# Reading an Interface Through Its Mutations: A Minibinder Against a Head-Tail Adaptor Protein

The target is a head-tail adaptor protein from an unclassified *Tardiphaga*.

Target sequence: MRAGDLTETITIERVSTVLDANRAPVETWVPLATVRAGIVTASTEEFIRGRGAASETSIVFRIRFVDDLTLADRVIYYGEAYNLKDMRELGRARGLDIRVERAGP

Starting binder, the first incumbent: DSLYDRLNVLALRNRKTGEYIIMAIRARESEVFDLARRELRRRGYSPSDLVLRPLGPMTREEVEEYVREARERYGAENVRVIYIDYDQ

The predicted pose of the binder on its target:
Amino acid sequence: MRAGDLTETITIERVSTVLDANRAPVETWVPLATVRAGIVTASTEEFIRGRGAASETSIVFRIRFVDDLTLADRVIYYGEAYNLKDMRELGRARGLDIRVERAGP
Amino acid sequence: DSLYDRLNVLALRNRKTGEYIIMAIRARESEVFDLARRELRRRGYSPSDLVLRPLGPMTREEVEEYVREARERYGAENVRVIYIDYDQ
Repeated sequence: MRAGDLTETITIERVSTVLDANRAPVETWVPLATVRAGIVTASTEEFIRGRGAASETSIVFRIRFVDDLTLADRVIYYGEAYNLKDMRELGRARGLDIRVERAGP
Repeated sequence: DSLYDRLNVLALRNRKTGEYIIMAIRARESEVFDLARRELRRRGYSPSDLVLRPLGPMTREEVEEYVREARERYGAENVRVIYIDYDQ
């Protein structure tokens, strides 16, 4: 995977549980890394305007290999949260394709 | 469709305990991670503790072989196997 093919930037966040003043668990999103990404495929719902930001957008990002992703991780792209829906390792730790979908309501 | 003839397999390593979890999920590709998250939470796991290694689609026979090998390598008591068949 060539660096010049990674024209986008995404931030990977992980949910973390901290205690509030009442010792109750509260989930918060912690930025872990900002990485360069290429878009492999994107299905778009832009043509279906008028249904608000809840319209589904599905993107496959290609990034450098990251060995510690979890099912609790999400992607921020242009200020929007995307849920991790699939992951495929490229070669032996050569890279990752991650498929994400815009977080619903 | 033919996509439901295979199981989507995820390997997960618990970073806190070292437990090795193999999930084999018969579902549409787009639903696999959501089903995995839901089942893991139901079983008391925190998904943030589980480092993910997607293994891709496998036949039932390939899953059984992978499970056998994992049990031999890591010890049967250290390997958890979860099957989910979400074909409604």

Structures and outcomes alike are computed, not measured: the effect of each sequence change is inferred from how a structure prediction model scores the interface, and whether any of these designs really binds is unknown.

## Round 1: R37K and S48R

This round makes two mutations in the binder, R37K on helix 1 and S48R in the loop before strand 3. The pair comes out behind in the prediction, and the incumbent stays. In the incumbent, the R37 side chain hydrogen-bonds to the backbone of target L71 and L84 and also packs against L71. K37 keeps only the packing, perhaps because lysine has fewer N–H groups to offer. S48 rests on target R14, whereas R48 moves to V15 and forms a salt bridge with E27. That new bridge does not rescue the pair.

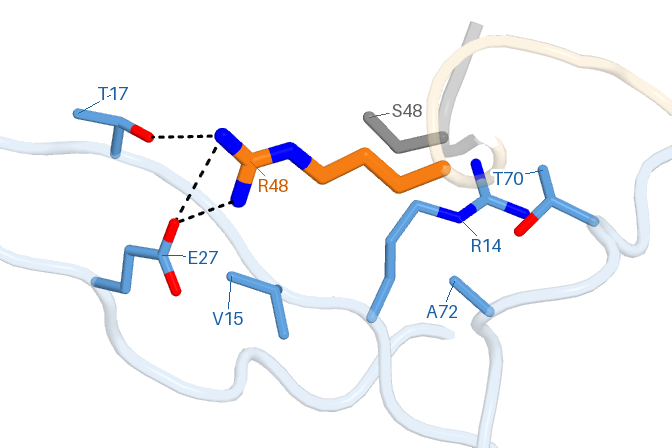
Close-up of S48R, with the old side chain in gray, the new one in orange and target residues including R14, V15 and E27 in blue. These views use one predicted model apiece and draw its polar contacts as dashes; the discussion ignores those that don't recur across predictions.

## Round 2: F33E and L50Y

The mutations are F33E on helix 1 and L50Y on strand 3. Together they are strongly disfavored by the calculation, so the incumbent is unchanged. F33 lies against target L71, L84, K85, D86 and M87, while L50 makes only marginal contact with L69, T70 and L71. The model finds no reliable placement for the variant, so its contacts can't be read. A likely factor is the negative charge that E33 brings to a largely greasy site that also contains D86.

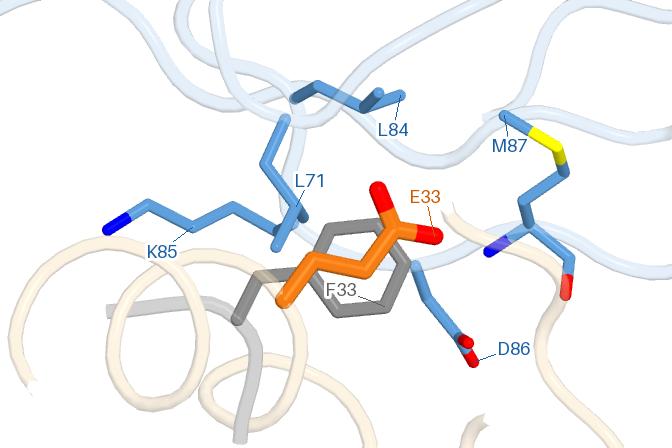
Close-up of F33E, the variant laid onto the earlier design's pose, with target L71, L84, K85, D86 and M87.

## Round 3: R15W and S48G

R15W and S48G both fall in binder loops. The double mutant is far inferior by the score and is dropped. R15 sits near target R14, an apparently unfavorable pairing of like charges, and S48 packs on that same R14. Removing the positive charge at 15 might be expected to help, yet the variant has no trustworthy pose. The contacts don't explain why, or which mutation matters more.

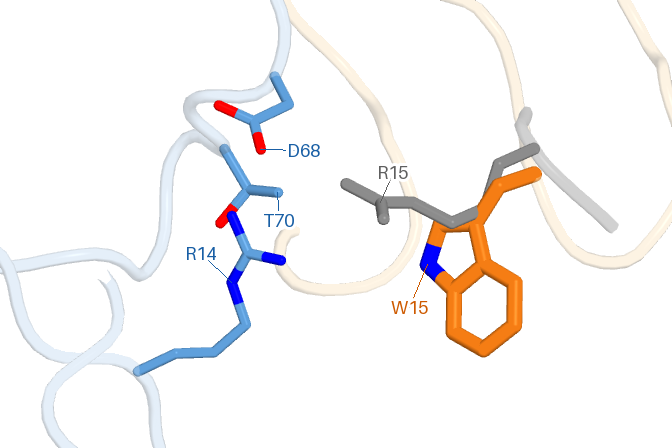
Close-up of R15W, with target R14, D68 and T70.

## Round 4: E29N and F33V

Here both mutations are on helix 1, E29N and F33V. Predicted affinity falls sharply, and the incumbent carries on. E29 lies close to target D86, acid beside acid, while F33 covers the patch from L71 to M87. Valine is still apolar but much smaller than phenylalanine, so it probably covers less of that patch. The binding pose is again too uncertain to show what N29 does.

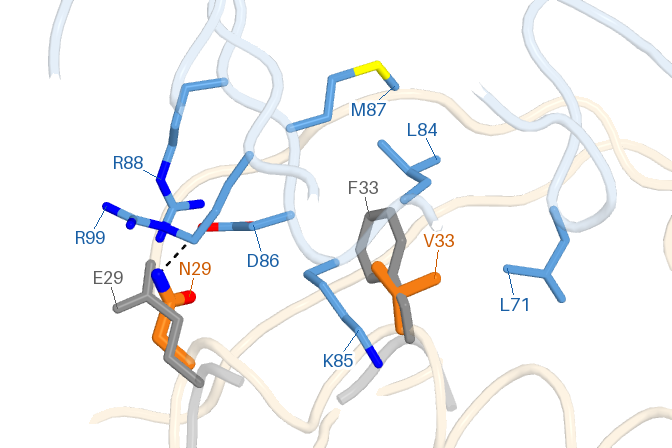
Close-up of F33V and E29N, with target residues including L71, L84, K85, D86 and M87.

## Round 5: F33R and P54A

This round pairs F33R on helix 1 with P54A on strand 3. The result is predicted to bind more weakly than the incumbent, which is kept. The R33 side chain hydrogen-bonds to the backbone of target L71 and L84, but the broad packing of F33 is gone. A54 only grazes M87, where P54 had packed. The whole pose shifts: E29 now forms a salt bridge with R99, while D34 loses its bridge to K85. Polar gains seem a poor trade for the lost apolar contact, though the two mutations can't be separated.

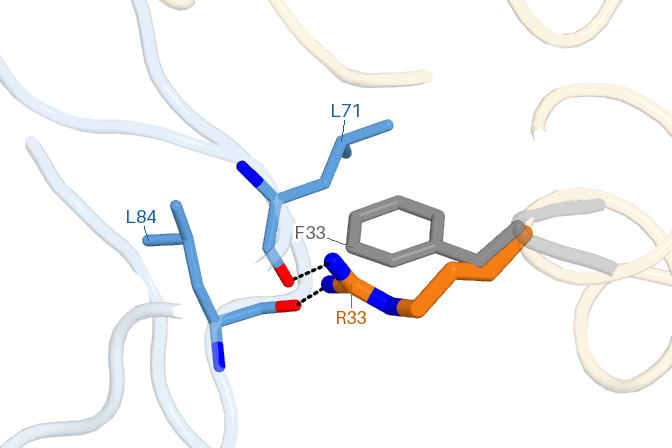
Close-up of F33R, the old binder laid onto the new pose, with target L71 and L84.

## Round 6: L52V

The single mutation L52V, on strand 3, comes out ahead in the prediction and becomes the new incumbent. The backbone at 52 keeps its hydrogen bond with the backbone of target L69. L52 packs on L71 and M87; V52 holds both and adds T70. Nearby, the backbone of L50 gains a hydrogen bond with that of L71. The smaller apolar side chain seems to suit this position.

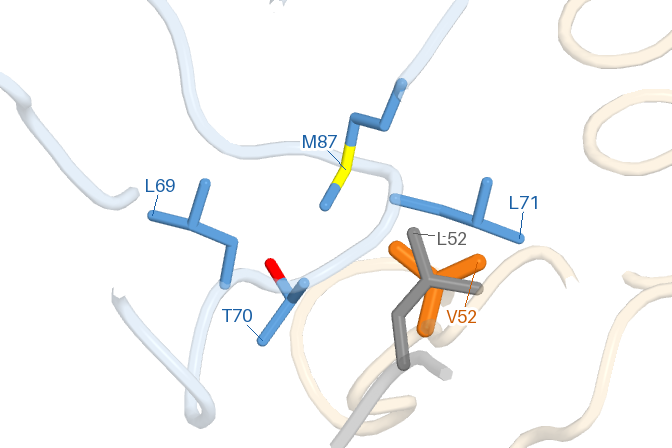
Close-up of L52V, with target L69, T70, L71 and M87.

## Round 7: L12M

L12M, alone on strand 1, is disfavored by the calculation, so the V52 design remains the incumbent. L12 packs on target L71, and M12 hardly reaches it. Both side chains are apolar and similar in size, so polarity is not the issue; methionine's greater flexibility may make the contact less secure.

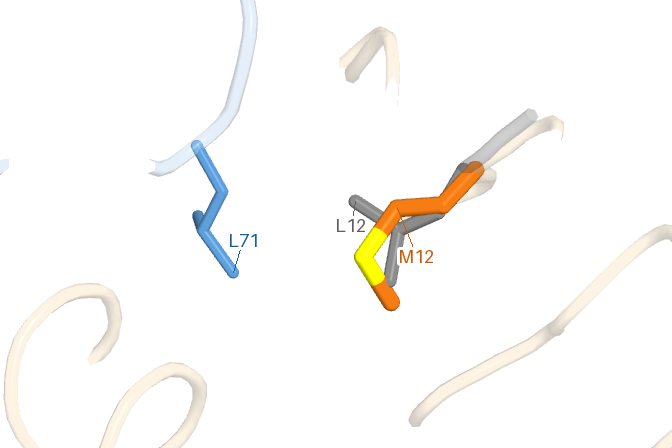
Close-up of L12M, with target L71.

## Round 8: L50V and R53Y

Two strand 3 mutations are combined, L50V and R53Y. The pair falls far behind the incumbent in the prediction and is not carried forward. In the incumbent, L50 contributes its backbone hydrogen bond with L71, and R53 forms a salt bridge with target E89. Tyrosine has no positive charge and can't replace that bridge, which may account for part of the loss. The model doesn't commit to a pose, so the share due to V50 is unknown.

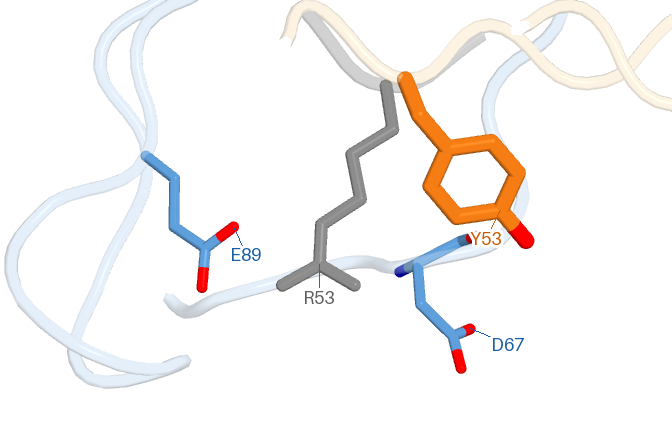
Close-up of R53Y, the variant laid onto the earlier design's pose, with target D67 and E89.

## Round 9: L12A and F33Y

The mutations are L12A on strand 1 and F33Y on helix 1. By the score this design is much inferior, and the incumbent holds. A12 is probably too small to cover target L71 as L12 does. Y33 keeps the aromatic ring and adds a polar hydroxyl, but with no dependable pose its own effect can't be isolated.

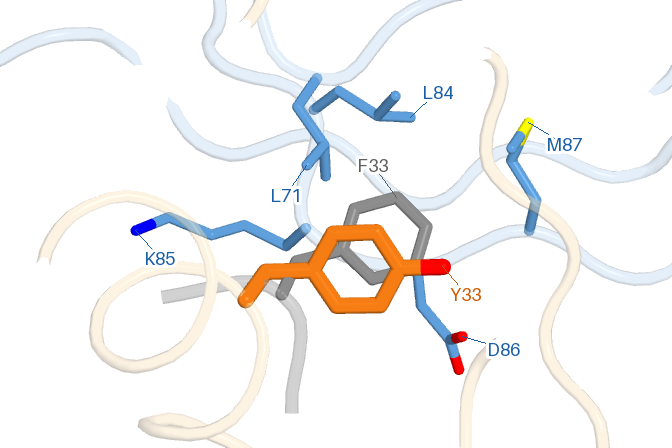
Close-up of F33Y, with target L71, L84, K85, D86 and M87.

## Round 10: D34Y and P47V

D34Y changes helix 1 and P47V the loop ahead of strand 3. The double mutant is predicted to bind more weakly, leaving the incumbent in place. D34 packs on target K85 and forms a salt bridge with it; Y34, lacking the negative charge, settles on no lasting partner. P47 packs on L71, while V47 makes only slight contact with T70, L71 and A72. Both sites lose contact, so the blame can't be assigned.

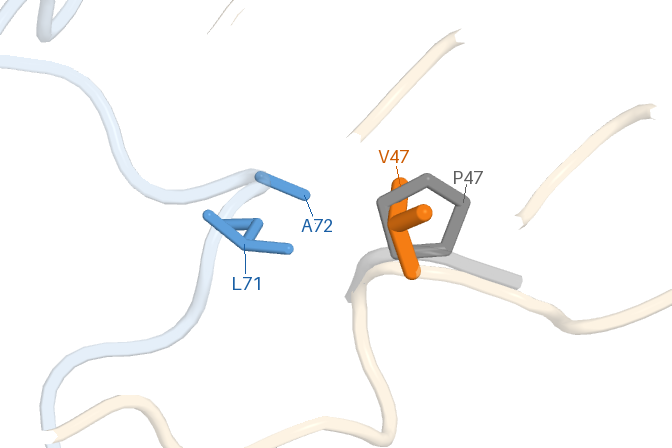
Close-up of P47V, with target L71 and A72.

## Round 11: R15H and D34E

R15H in the loop is joined by D34E on helix 1. Predicted affinity drops by a wide margin, and the incumbent survives. Glutamate keeps the charge that D34 uses against K85 but is longer, and histidine is less positive than the arginine beside target R14. Neither change looks drastic, and without a clear pose the contacts leave the size of the loss unexplained.

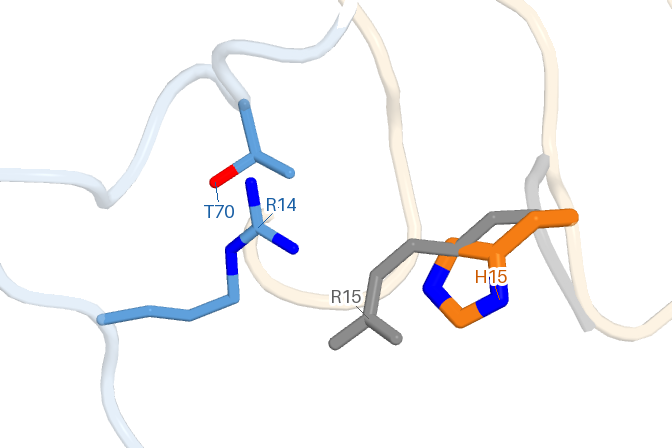
Close-up of R15H, the variant laid onto the earlier design's pose, with target R14 and T70.

## Round 12: V51A

V51A is a single mutation on strand 3. It is far inferior by the score, and the incumbent is retained. V51 packs on target D68, and so does A51, so the list of contacts barely registers the change. Alanine's smaller side chain presumably covers less surface, but that alone may not explain so large a fall.

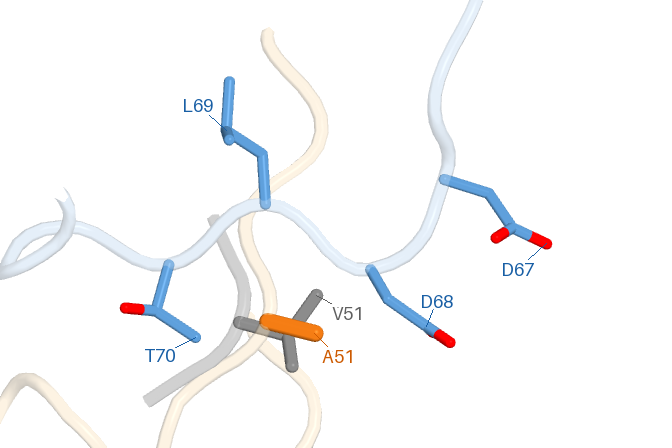
Close-up of V51A, with target D67, D68, L69 and T70.

## Round 13: L12I and V52K

This round has L12I on strand 1 and V52K on strand 3. The calculation disfavors the pair heavily, and the incumbent is not replaced. V52 packs on target T70, L71 and M87, and a charged lysine is probably a poor fit against those mostly apolar neighbors. I12 is a milder change beside L71, but its effect is hidden because no pose is well defined.

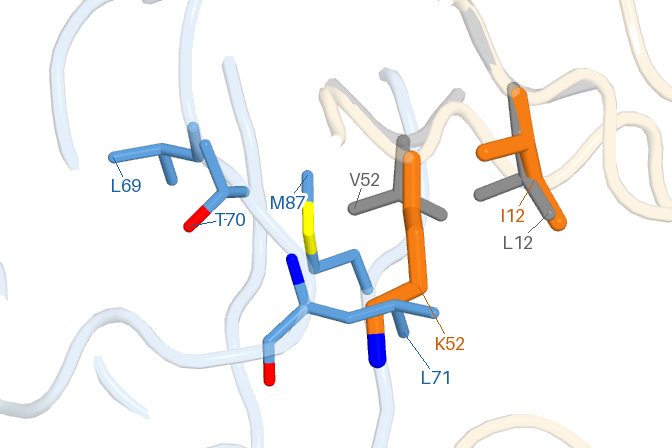
Close-up of V52K and L12I, the variant laid onto the earlier design's pose, with target L69, T70, L71 and M87.

## Round 14: L12K and L40V

L12K on strand 1 comes with L40V on helix 1. The design lands far behind in the prediction, so the incumbent stays put. L12 packs on target L71, and L40 only skims it. Putting a charge at 12, against a leucine, is the likelier problem, although the model gives no firm pose and the two mutations were not tested apart.

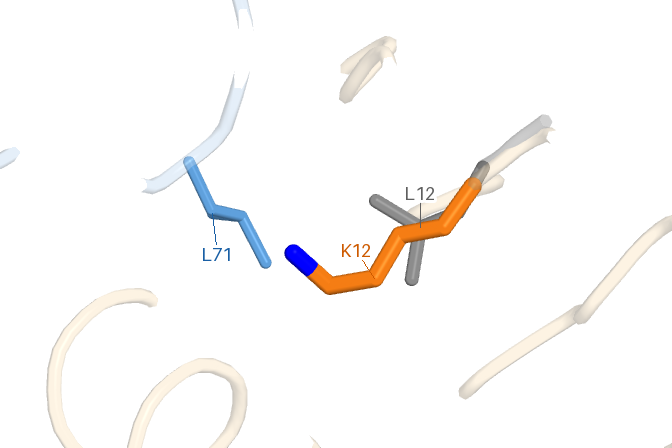
Close-up of L12K, the variant laid onto the earlier design's pose, with target L71.

## Round 15: P47L and P54A

P47L, in the loop, is combined with P54A on strand 3. The pair is favored by the calculation and is the new incumbent. P47 packs on target L71; L47 does too and extends to A72, plausibly because leucine is a larger apolar side chain. A54 still packs on M87, as P54 did. The visible gain is at 47, but the score belongs to the pair.

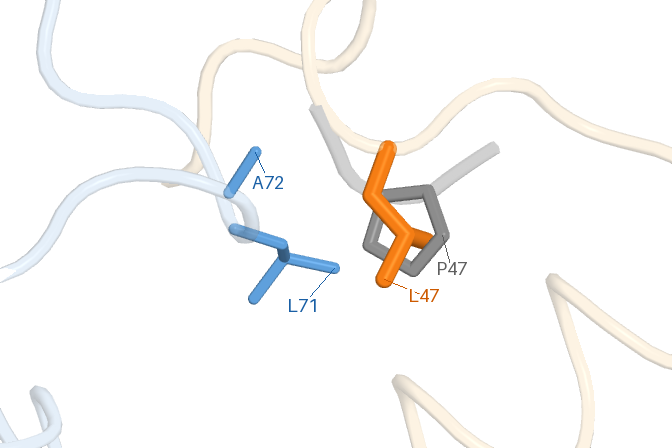
Close-up of P47L, with target L71 and A72.

## Round 16: S48A and V51F

S48A in the loop and V51F on strand 3 are made together. Their predicted affinity rises, and they take over as the incumbent. S48 has only loose contact with target R14, V15, T70 and A72, while A48 packs on R14. V51 packs on D68; F51 adds T70, as its greater size would allow. There are costs: L12 no longer packs on L71, and L50 loses its backbone hydrogen bond there. The net result is still a gain, not divisible between the two mutations.

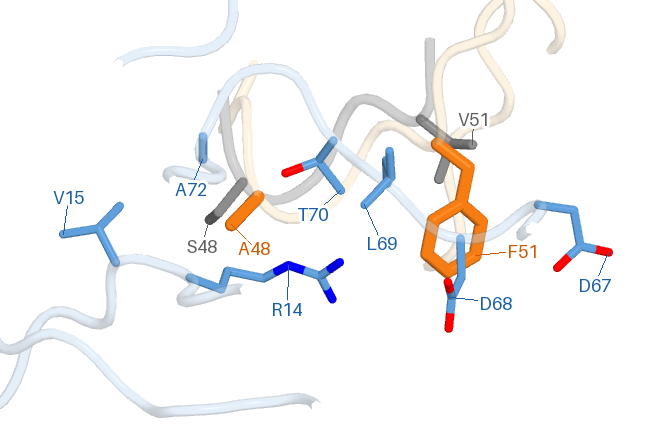
Close-up of V51F and S48A, with target residues including R14, D68, T70 and A72.

## The best design

The design from round 16 is the best overall. It carries P47L, S48A, V51F, L52V and P54A, its interface is confidently predicted, and it ranks far ahead of the starting binder.

Final binder sequence: DSLYDRLNVLALRNRKTGEYIIMAIRARESEVFDLARRELRRRGYSLADLFVRALGPMTREEVEEYVREARERYGAENVRVIYIDYDQ

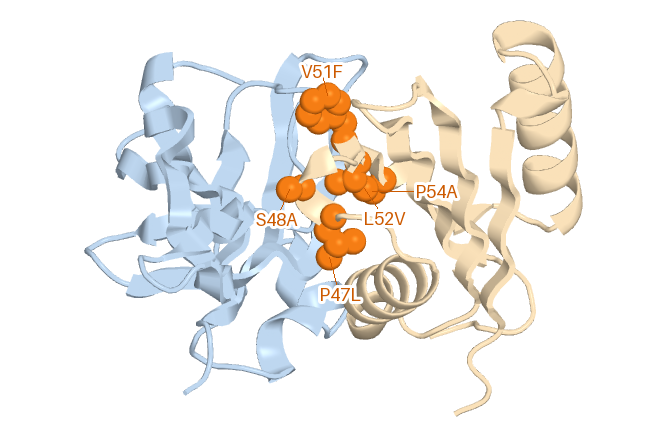
The whole final complex, target in pale blue and binder in pale orange, with the side chains that differ from the start as orange spheres.

## What this target wants from a binder

The predictions favor an apolar surface centered on target L71, framed by a few charged and polar contacts.

On helix 1, they favor phenylalanine at 33, over L71, L84 and M87. Glutamate, valine, arginine and tyrosine all fall behind there, though always alongside a second mutation. Aspartate at 34 matches K85, and arginine at 37 reaches the backbone of L71 and L84; their replacements also lose, again only in pairs.

On strand 3, valine at 52 has the clearest support, since it wins alone. Position 51 needs bulk: alanine alone is heavily penalized, and phenylalanine appears in a winning pair. Arginine at 53 pairs with E89, and its one replacement, tyrosine, loses in company. Alanine at 54 is acceptable in one pair and loses in another, so it is no clear gain by itself.

In the loop, leucine at 47 and alanine at 48 both belong to winning pairs, while valine at 47 and arginine or glycine at 48 belong to losing ones. At 12, leucine is the safest choice, as methionine loses alone, even though the best design no longer shows its contact with L71. Arginine at 15 is unresolved: it sits near R14, yet neither tested replacement helps.

What to avoid, on these predictions, is charge at 33, 12 or 52, shrinking the side chain at 51, and giving up the charges that face K85 and E89.